Designing a minibinder for a DUF1640 protein

A tryptophan sits partway along a long helical binding site on our target, a DUF1640 domain-containing protein from Pseudomonadota. A 92-residue minibinder lies against this site, using mainly its second and third helices. All structures and outcomes here come from computation, not from laboratory measurement.

Target sequence: MSDDILKIVLEKVEKVENKITNAKSMNGGFDKLAGDVEHIKEAQREVLDAVRGVKQSLYEPDSGLFSRVKELETESERRKEFIIESKPALEFSKELVVWKRQADKDLADFEKLQIEFAKLQDWKQGAQRVIWLIATAAGGMWVKHFMDLVMK

Starting binder: GIEEIIKKLFGAKDPEEIVKLMFELVEAIAKQQQAKIMIKQFKLLKRMNRKLLEIVEKHLPSDDPIVKKLIKKLKSIIKNADEMIKGLEKAL

Co-folded model of the target and the binder:
Amino acid sequence: MSDDILKIVLEKVEKVENKITNAKSMNGGFDKLAGDVEHIKEAQREVLDAVRGVKQSLYEPDSGLFSRVKELETESERRKEFIIESKPALEFSKELVVWKRQADKDLADFEKLQIEFAKLQDWKQGAQRVIWLIATAAGGMWVKHFMDLVMK
Amino acid sequence: GIEEIIKKLFGAKDPEEIVKLMFELVEAIAKQQQAKIMIKQFKLLKRMNRKLLEIVEKHLPSDDPIVKKLIKKLKSIIKNADEMIKGLEKAL
Repeated sequence: MSDDILKIVLEKVEKVENKITNAKSMNGGFDKLAGDVEHIKEAQREVLDAVRGVKQSLYEPDSGLFSRVKELETESERRKEFIIESKPALEFSKELVVWKRQADKDLADFEKLQIEFAKLQDWKQGAQRVIWLIATAAGGMWVKHFMDLVMK
Repeated sequence: GIEEIIKKLFGAKDPEEIVKLMFELVEAIAKQQQAKIMIKQFKLLKRMNRKLLEIVEKHLPSDDPIVKKLIKKLKSIIKNADEMIKGLEKAL
């Protein structure tokens, strides 16, 4: 049961590793890196989604841990053995849930930073348009000034 | 960098060169601020994966082939994120 979840988590972690390795090549300069960061974010989200299944497997009514504990209620020694054997998996699962809660907040901050990045791109384009307008206006004023001198 | 562009602006007298340098300055400022944002993003990525690595190392058997591969990949992500942060900090 935990092996299937681990294989899925590994697969998604491998995807994150591949995306960040591609970003390190630096073959598209800074603009390509911005796109690579988006791909890294999406791959990291898939890791968080894979971890969600851990919580669901603990509390599933028909095939989850509670259903198996119920089957063992009539045998005291088997109940003790099941509890001892299940405790490490429960502790791992609890830490993963806490990790995911914190990682969700970190990913939300990551997304806010992407919005700030995009706003800087818009600012750059706007500032360059203003510079171009001022340069064009100054050029136009020189032409008008010259024509005024000639017409006199 | 930004300092070099500013120094060239103080020496420039040709209006066409001044406009070009102003465009370059705006571009350089935007890239500097965007690099700072990316550093923060890679720090968040590093933190998430470092904490996951700690949990995996604490609870899972290190001799399991799946666990070994997972630890290797998480360590690779952390290393690559650090290298990206250092590269971006040098560009600042």

Each trial makes several replacements in the binder and is compared with the parent sequence, the best design up to that point.

Trial 1. Q33M/L52Q/L60V is predicted to impair binding, and the parent sequence stays. In the binder's second helix, Met33 still meets target Leu120 and Gln52 still meets target Trp99, though now with a polar amide. In the following loop, the shorter Val60 keeps target Phe92 but loses Leu6. Either the added polarity or the lost reach could be responsible.

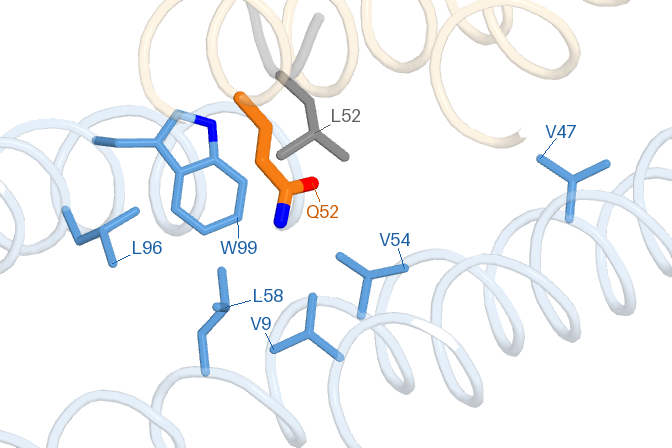
L52Q near target Val9, Leu96 and Trp99, with the old side chain gray, the new one orange and target residues blue. In every panel, a dashed line is a polar contact in that particular model; some don't hold up in repeat predictions, and the text doesn't count them.

Trial 2. E27R/L70Y/A81K leaves predicted binding about the same and is not kept. Arg27 gives up the glutamate's salt bridge to target Lys124 and only grazes the surface. On the third helix, Tyr70 keeps target Val13 but trades Leu10 for Glu14 and Glu17, while Lys81 finds no lasting partner. The salt bridge may be dispensable, or its loss may be offset.

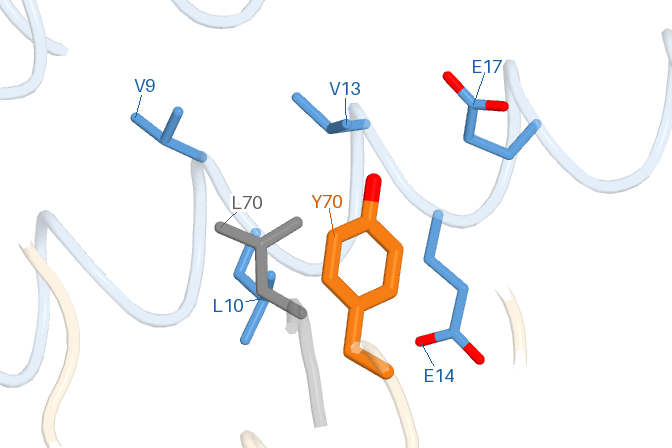
L70Y beside target Leu10, Val13, Glu14 and Glu17.

Trial 3. Q41I/L52F is predicted to improve binding and becomes the parent sequence. Ile41 forfeits the glutamine's hydrogen bond to the backbone of target Phe110, but stays against Phe110 and Leu113 and adds Val37. Further along the second helix, Leu52 touched only target Trp99, whereas Phe52 also reaches Val9, Val51 and Leu96. Both replacements plausibly bury more hydrophobic surface, and their contributions cannot be separated.

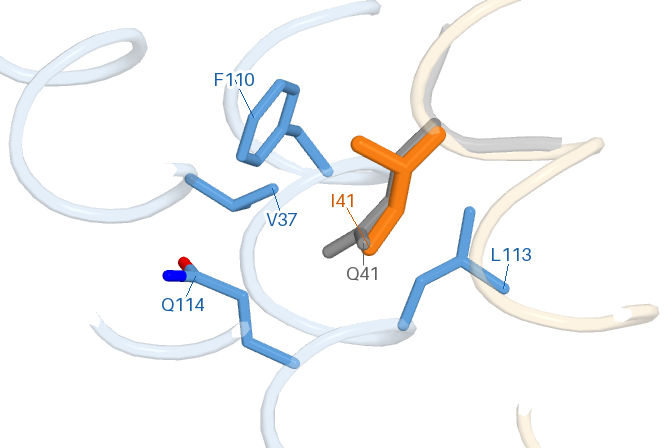
Q41I among target Val37, Phe110 and Leu113.

Trial 4. With Q34D/L44W/I66V, binding is predicted to be severely impaired, and the design is dropped. In the parent sequence, Gln34 lies against target Phe30, Phe117 and Leu120, Leu44 against Asp106, Asp109 and Phe110, and Ile66 against Asp3, Leu6 and Lys7. The variant cannot be placed reliably on the target, so its contacts are unknown. A charge among hydrophobic groups at 34 and excess bulk at 44 are possible causes.

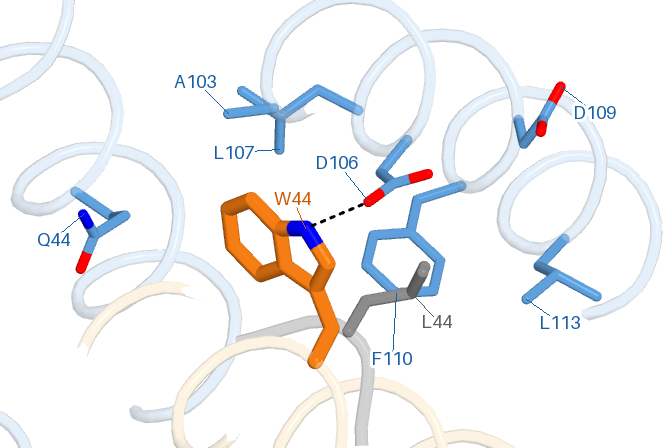
L44W with target Asp106, Asp109, Phe110 and Leu113.

Trial 5. Q33I/I37L/I66M is set aside because it is predicted to impair binding. Binder Ile33 and Met66 keep their predecessors' partners. Leu37, in the second helix, retains target Glu116 and Phe117 but loses Leu113. Moving the side chain's branch point may loosen the fit, though this small difference does not settle the cause.

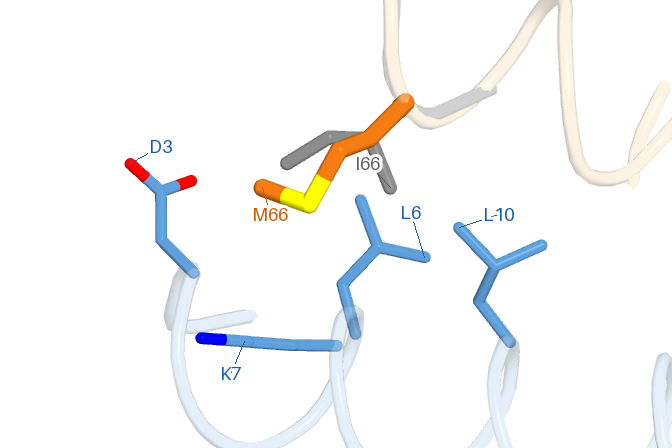
I66M alongside target Asp3, Leu6, Lys7 and Leu10.

Trial 6. Q33E/K69R/A91F makes little difference to predicted binding, so the parent sequence stands. Binder Glu33 remains against target Leu120. Arg69 keeps target Leu10 and adds a salt bridge to Glu14, and Phe91, near the binder's end, reaches target Phe30 where alanine had no stable contact. Binder Met38 meanwhile loses Phe30, so the additions may be offset.

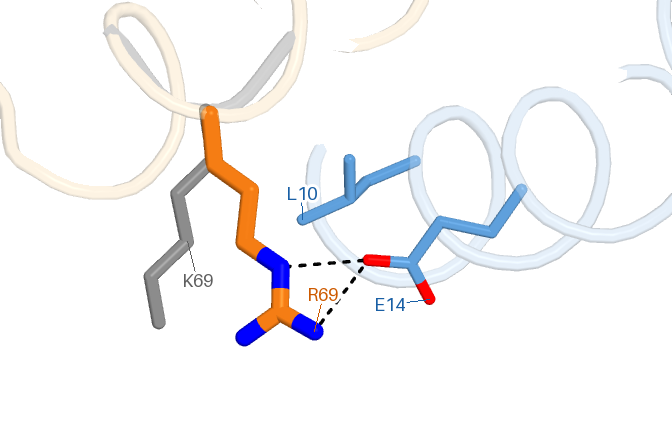
K69R with target Leu10 and Glu14.

Trial 7. M38F/M48I/G87Q is predicted to improve binding, and it takes over as the parent sequence. Phe38 meets the same target residues as the methionine did: Phe30, Leu33, Ala34, Val37 and Phe117. Ile48 preserves the contacts with target Gln44, Ala103, Asp106 and Leu107 and the backbone hydrogen bond to Trp99, and now also rests against that tryptophan. On the third helix, Gln87 reaches target Met26, which glycine did not. Less flexible side chains may fit these hydrophobic sites better, but no single replacement can be credited.

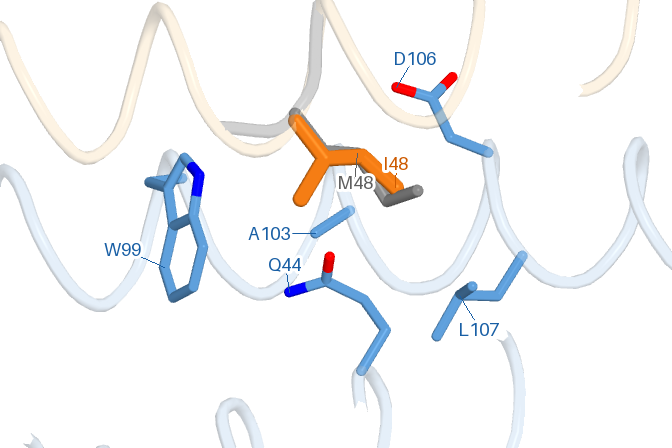
M48I surrounded by target Gln44, Trp99, Ala103, Asp106 and Leu107.

Trial 8. Predicted binding is essentially unchanged by V19T/Q34A/I66T, which is not carried forward. Binder Thr19 still touches target Ala135, and Thr66 keeps target Leu6, Lys7 and Leu10 while losing Asp3. Ala34 stays against target Phe30 and Phe117 but gives up Leu120 and the hydrogen bond to Gln121. These positions seem to tolerate small, uncharged side chains.

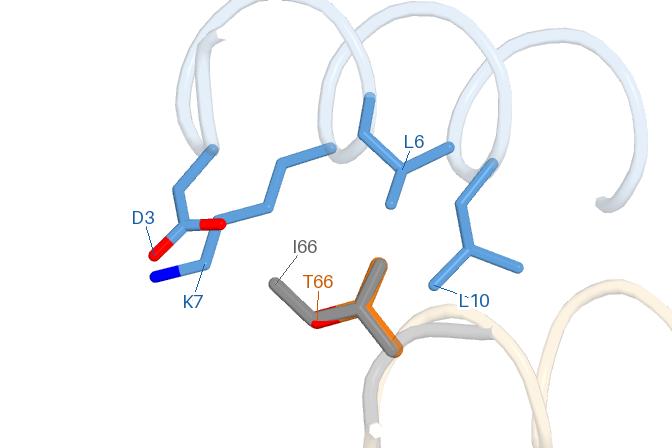
I66T near target Asp3, Leu6, Lys7 and Leu10.

Trial 9. F38H/L45I/L60I is predicted to impair binding and is discarded. Binder His38, smaller and more polar than phenylalanine, loses target Phe30 and Ala34. Ile45 keeps target Ile40 but exchanges Gln44 for Phe110, and Ile60 keeps target Phe92 but loses Met1. Poorer filling of the hydrophobic site around position 38 is one likely contributor.

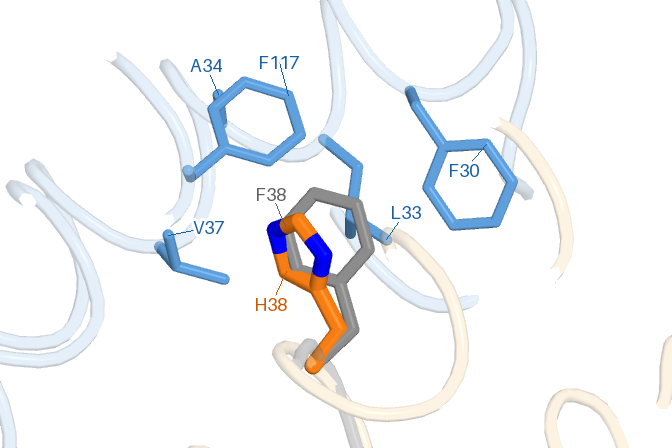
F38H amid target Phe30, Leu33, Ala34, Val37 and Phe117.

Trial 10. K31D/L44I has no clear effect on predicted binding, and the parent sequence remains. Binder Asp31 touches target Phe30 as the lysine did, despite the reversed charge. Ile44 keeps the leucine's partners, target Asp106, Asp109 and Phe110. The preserved contacts fit the neutral result.

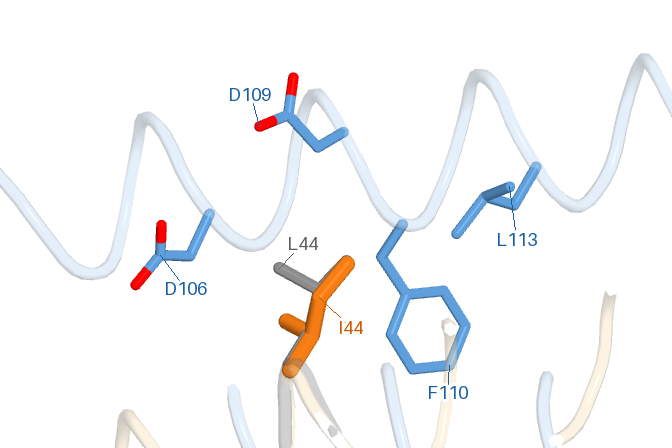
L44I facing target Asp106, Asp109, Phe110 and Leu113.

Trial 11. F38W/I41L/M84N is predicted to impair binding sharply and goes no further. Binder Trp38 loses target Phe30, Ala34 and Phe117 and instead reaches Ala23, Ser25, Asp36 and Ile40, which suggests that the larger ring does not fit the original site. Leu41 loses target Leu113. On the third helix, Asn84 swaps the methionine's contacts with target Lys24, Met26 and Leu33 for a hydrogen bond to Ser25. All three disturb neighbouring hydrophobic contacts and may share the cost.

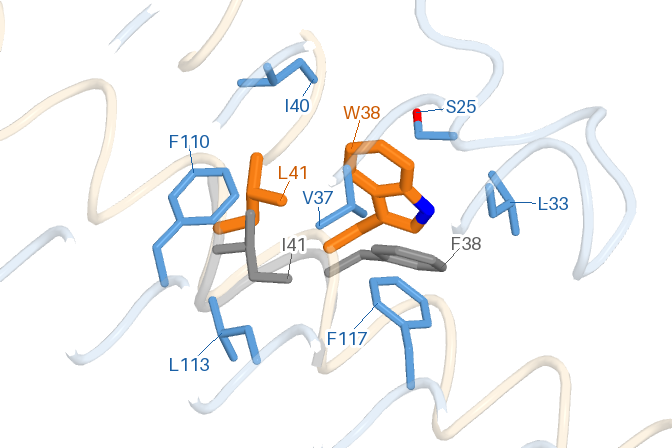
F38W/I41L with target Ser25, Leu33, Val37, Ile40, Phe110, Leu113 and Phe117.

Trial 12. For L44M/L45F/L60Q, the prediction is impaired binding, so the parent sequence is retained. Binder Met44 trades target Asp109 for Leu107, and Phe45 trades target Gln44 for Lys41. Gln60 keeps only target Phe92, as valine and isoleucine did. The recurring losses at 45 and 60 suggest that leucine's shape suits both, although neither position is changed alone.

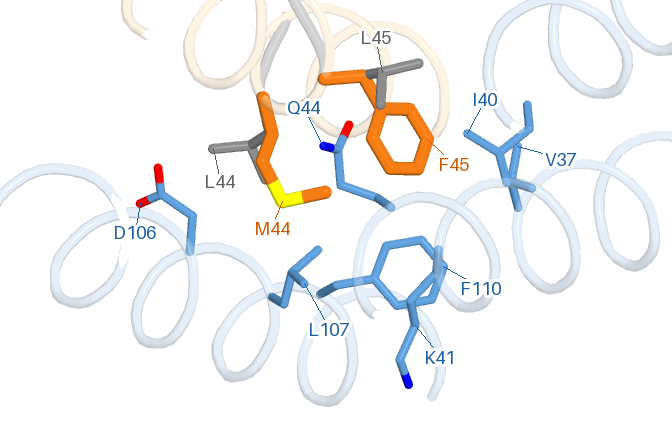
L44M/L45F near target Ile40, Lys41, Gln44, Asp106, Leu107 and Phe110.

Trial 13. I37K/I48A/E83K is predicted to impair binding greatly and is rejected. Binder Lys37 forms a salt bridge with target Glu116 and reaches Leu120, but leaves Leu113 and Phe117. Ala48 retains only the backbone hydrogen bond to target Trp99, losing all of the isoleucine's packing. Lys83 loses the glutamate's salt bridge to target Lys24. The new ion pair probably cannot compensate for so much lost contact.

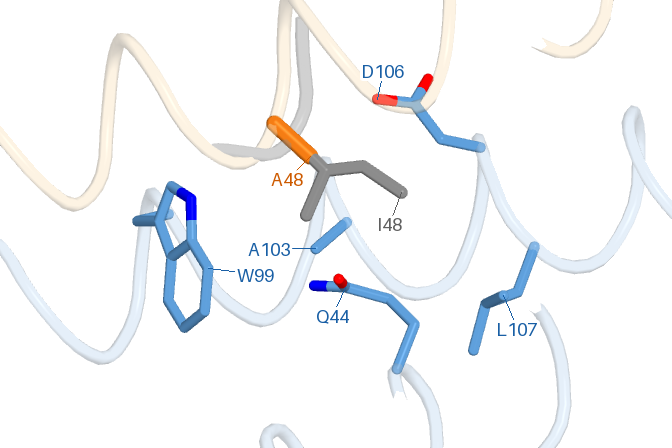
I48A with target Gln44, Trp99, Ala103, Asp106 and Leu107.

Trial 14. Q34A/L44I leaves predicted binding roughly level, and the parent sequence holds. Binder Ile44 again preserves the leucine's contacts, while Ala34 again loses target Leu120 and the hydrogen bond to Gln121. Together with trials 8 and 10, this suggests that the hydrogen bond contributes little.

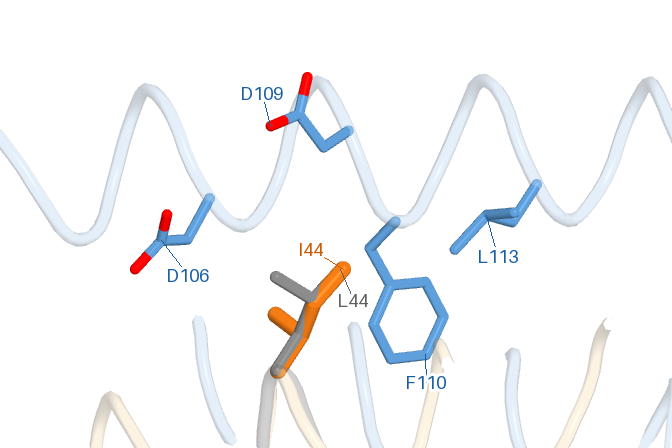
L44I next to target Asp106, Asp109, Phe110 and Leu113.

Trial 15. Predicted binding hardly moves with K31D/K69R, and the pair is not adopted. Binder Asp31 stays against target Phe30, and Arg69 once more adds a salt bridge to target Glu14. As in trial 6, that bridge brings no evident gain, perhaps because water competes for the charged groups.

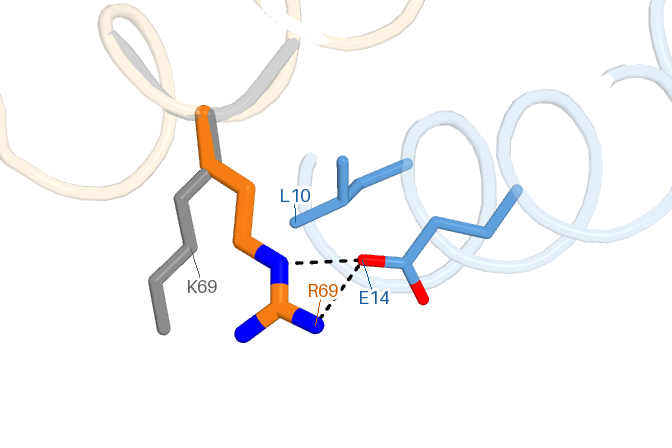
K69R beside target Leu10 and Glu14.

The best design overall comes from trial 7 and carries M38F/Q41I/M48I/L52F/G87Q. It is predicted to bind far better than the starting binder, with a confidently modelled interface.

Final binder: GIEEIIKKLFGAKDPEEIVKLMFELVEAIAKQQQAKIFIKIFKLLKRINRKFLEIVEKHLPSDDPIVKKLIKKLKSIIKNADEMIKQLEKAL

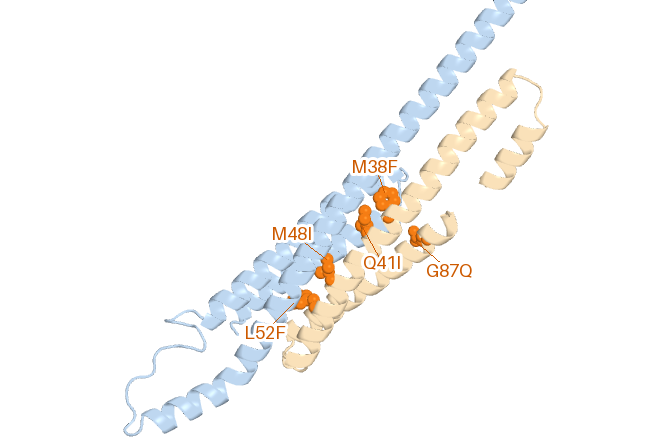
The whole final complex, with the target pale blue, the binder pale orange and side chains that differ from the start as orange spheres.

The predictions favor well-fitted hydrophobic side chains along the binder's second helix, with the caveat that every replacement comes in a group. They favor phenylalanine at binder position 38, between target Phe30, Val37 and Phe117, and isoleucine at 37 and 41, against target Leu113. Around target Trp99, they favor isoleucine at 48 and phenylalanine at 52. The best design also keeps leucine at 45 and 60, and its third helix covers the target's Lys24 and Met26 region with Glu83, Met84 and Gln87.

There is more latitude at binder positions 31 and 69, while 34 accepts alanine and 44 accepts isoleucine. The predictions argue against histidine or tryptophan at 38, shrinking 48 to alanine, and combining aspartate at 34 with tryptophan at 44. Above all, they discourage giving up hydrophobic packing to gain a hydrogen bond or salt bridge.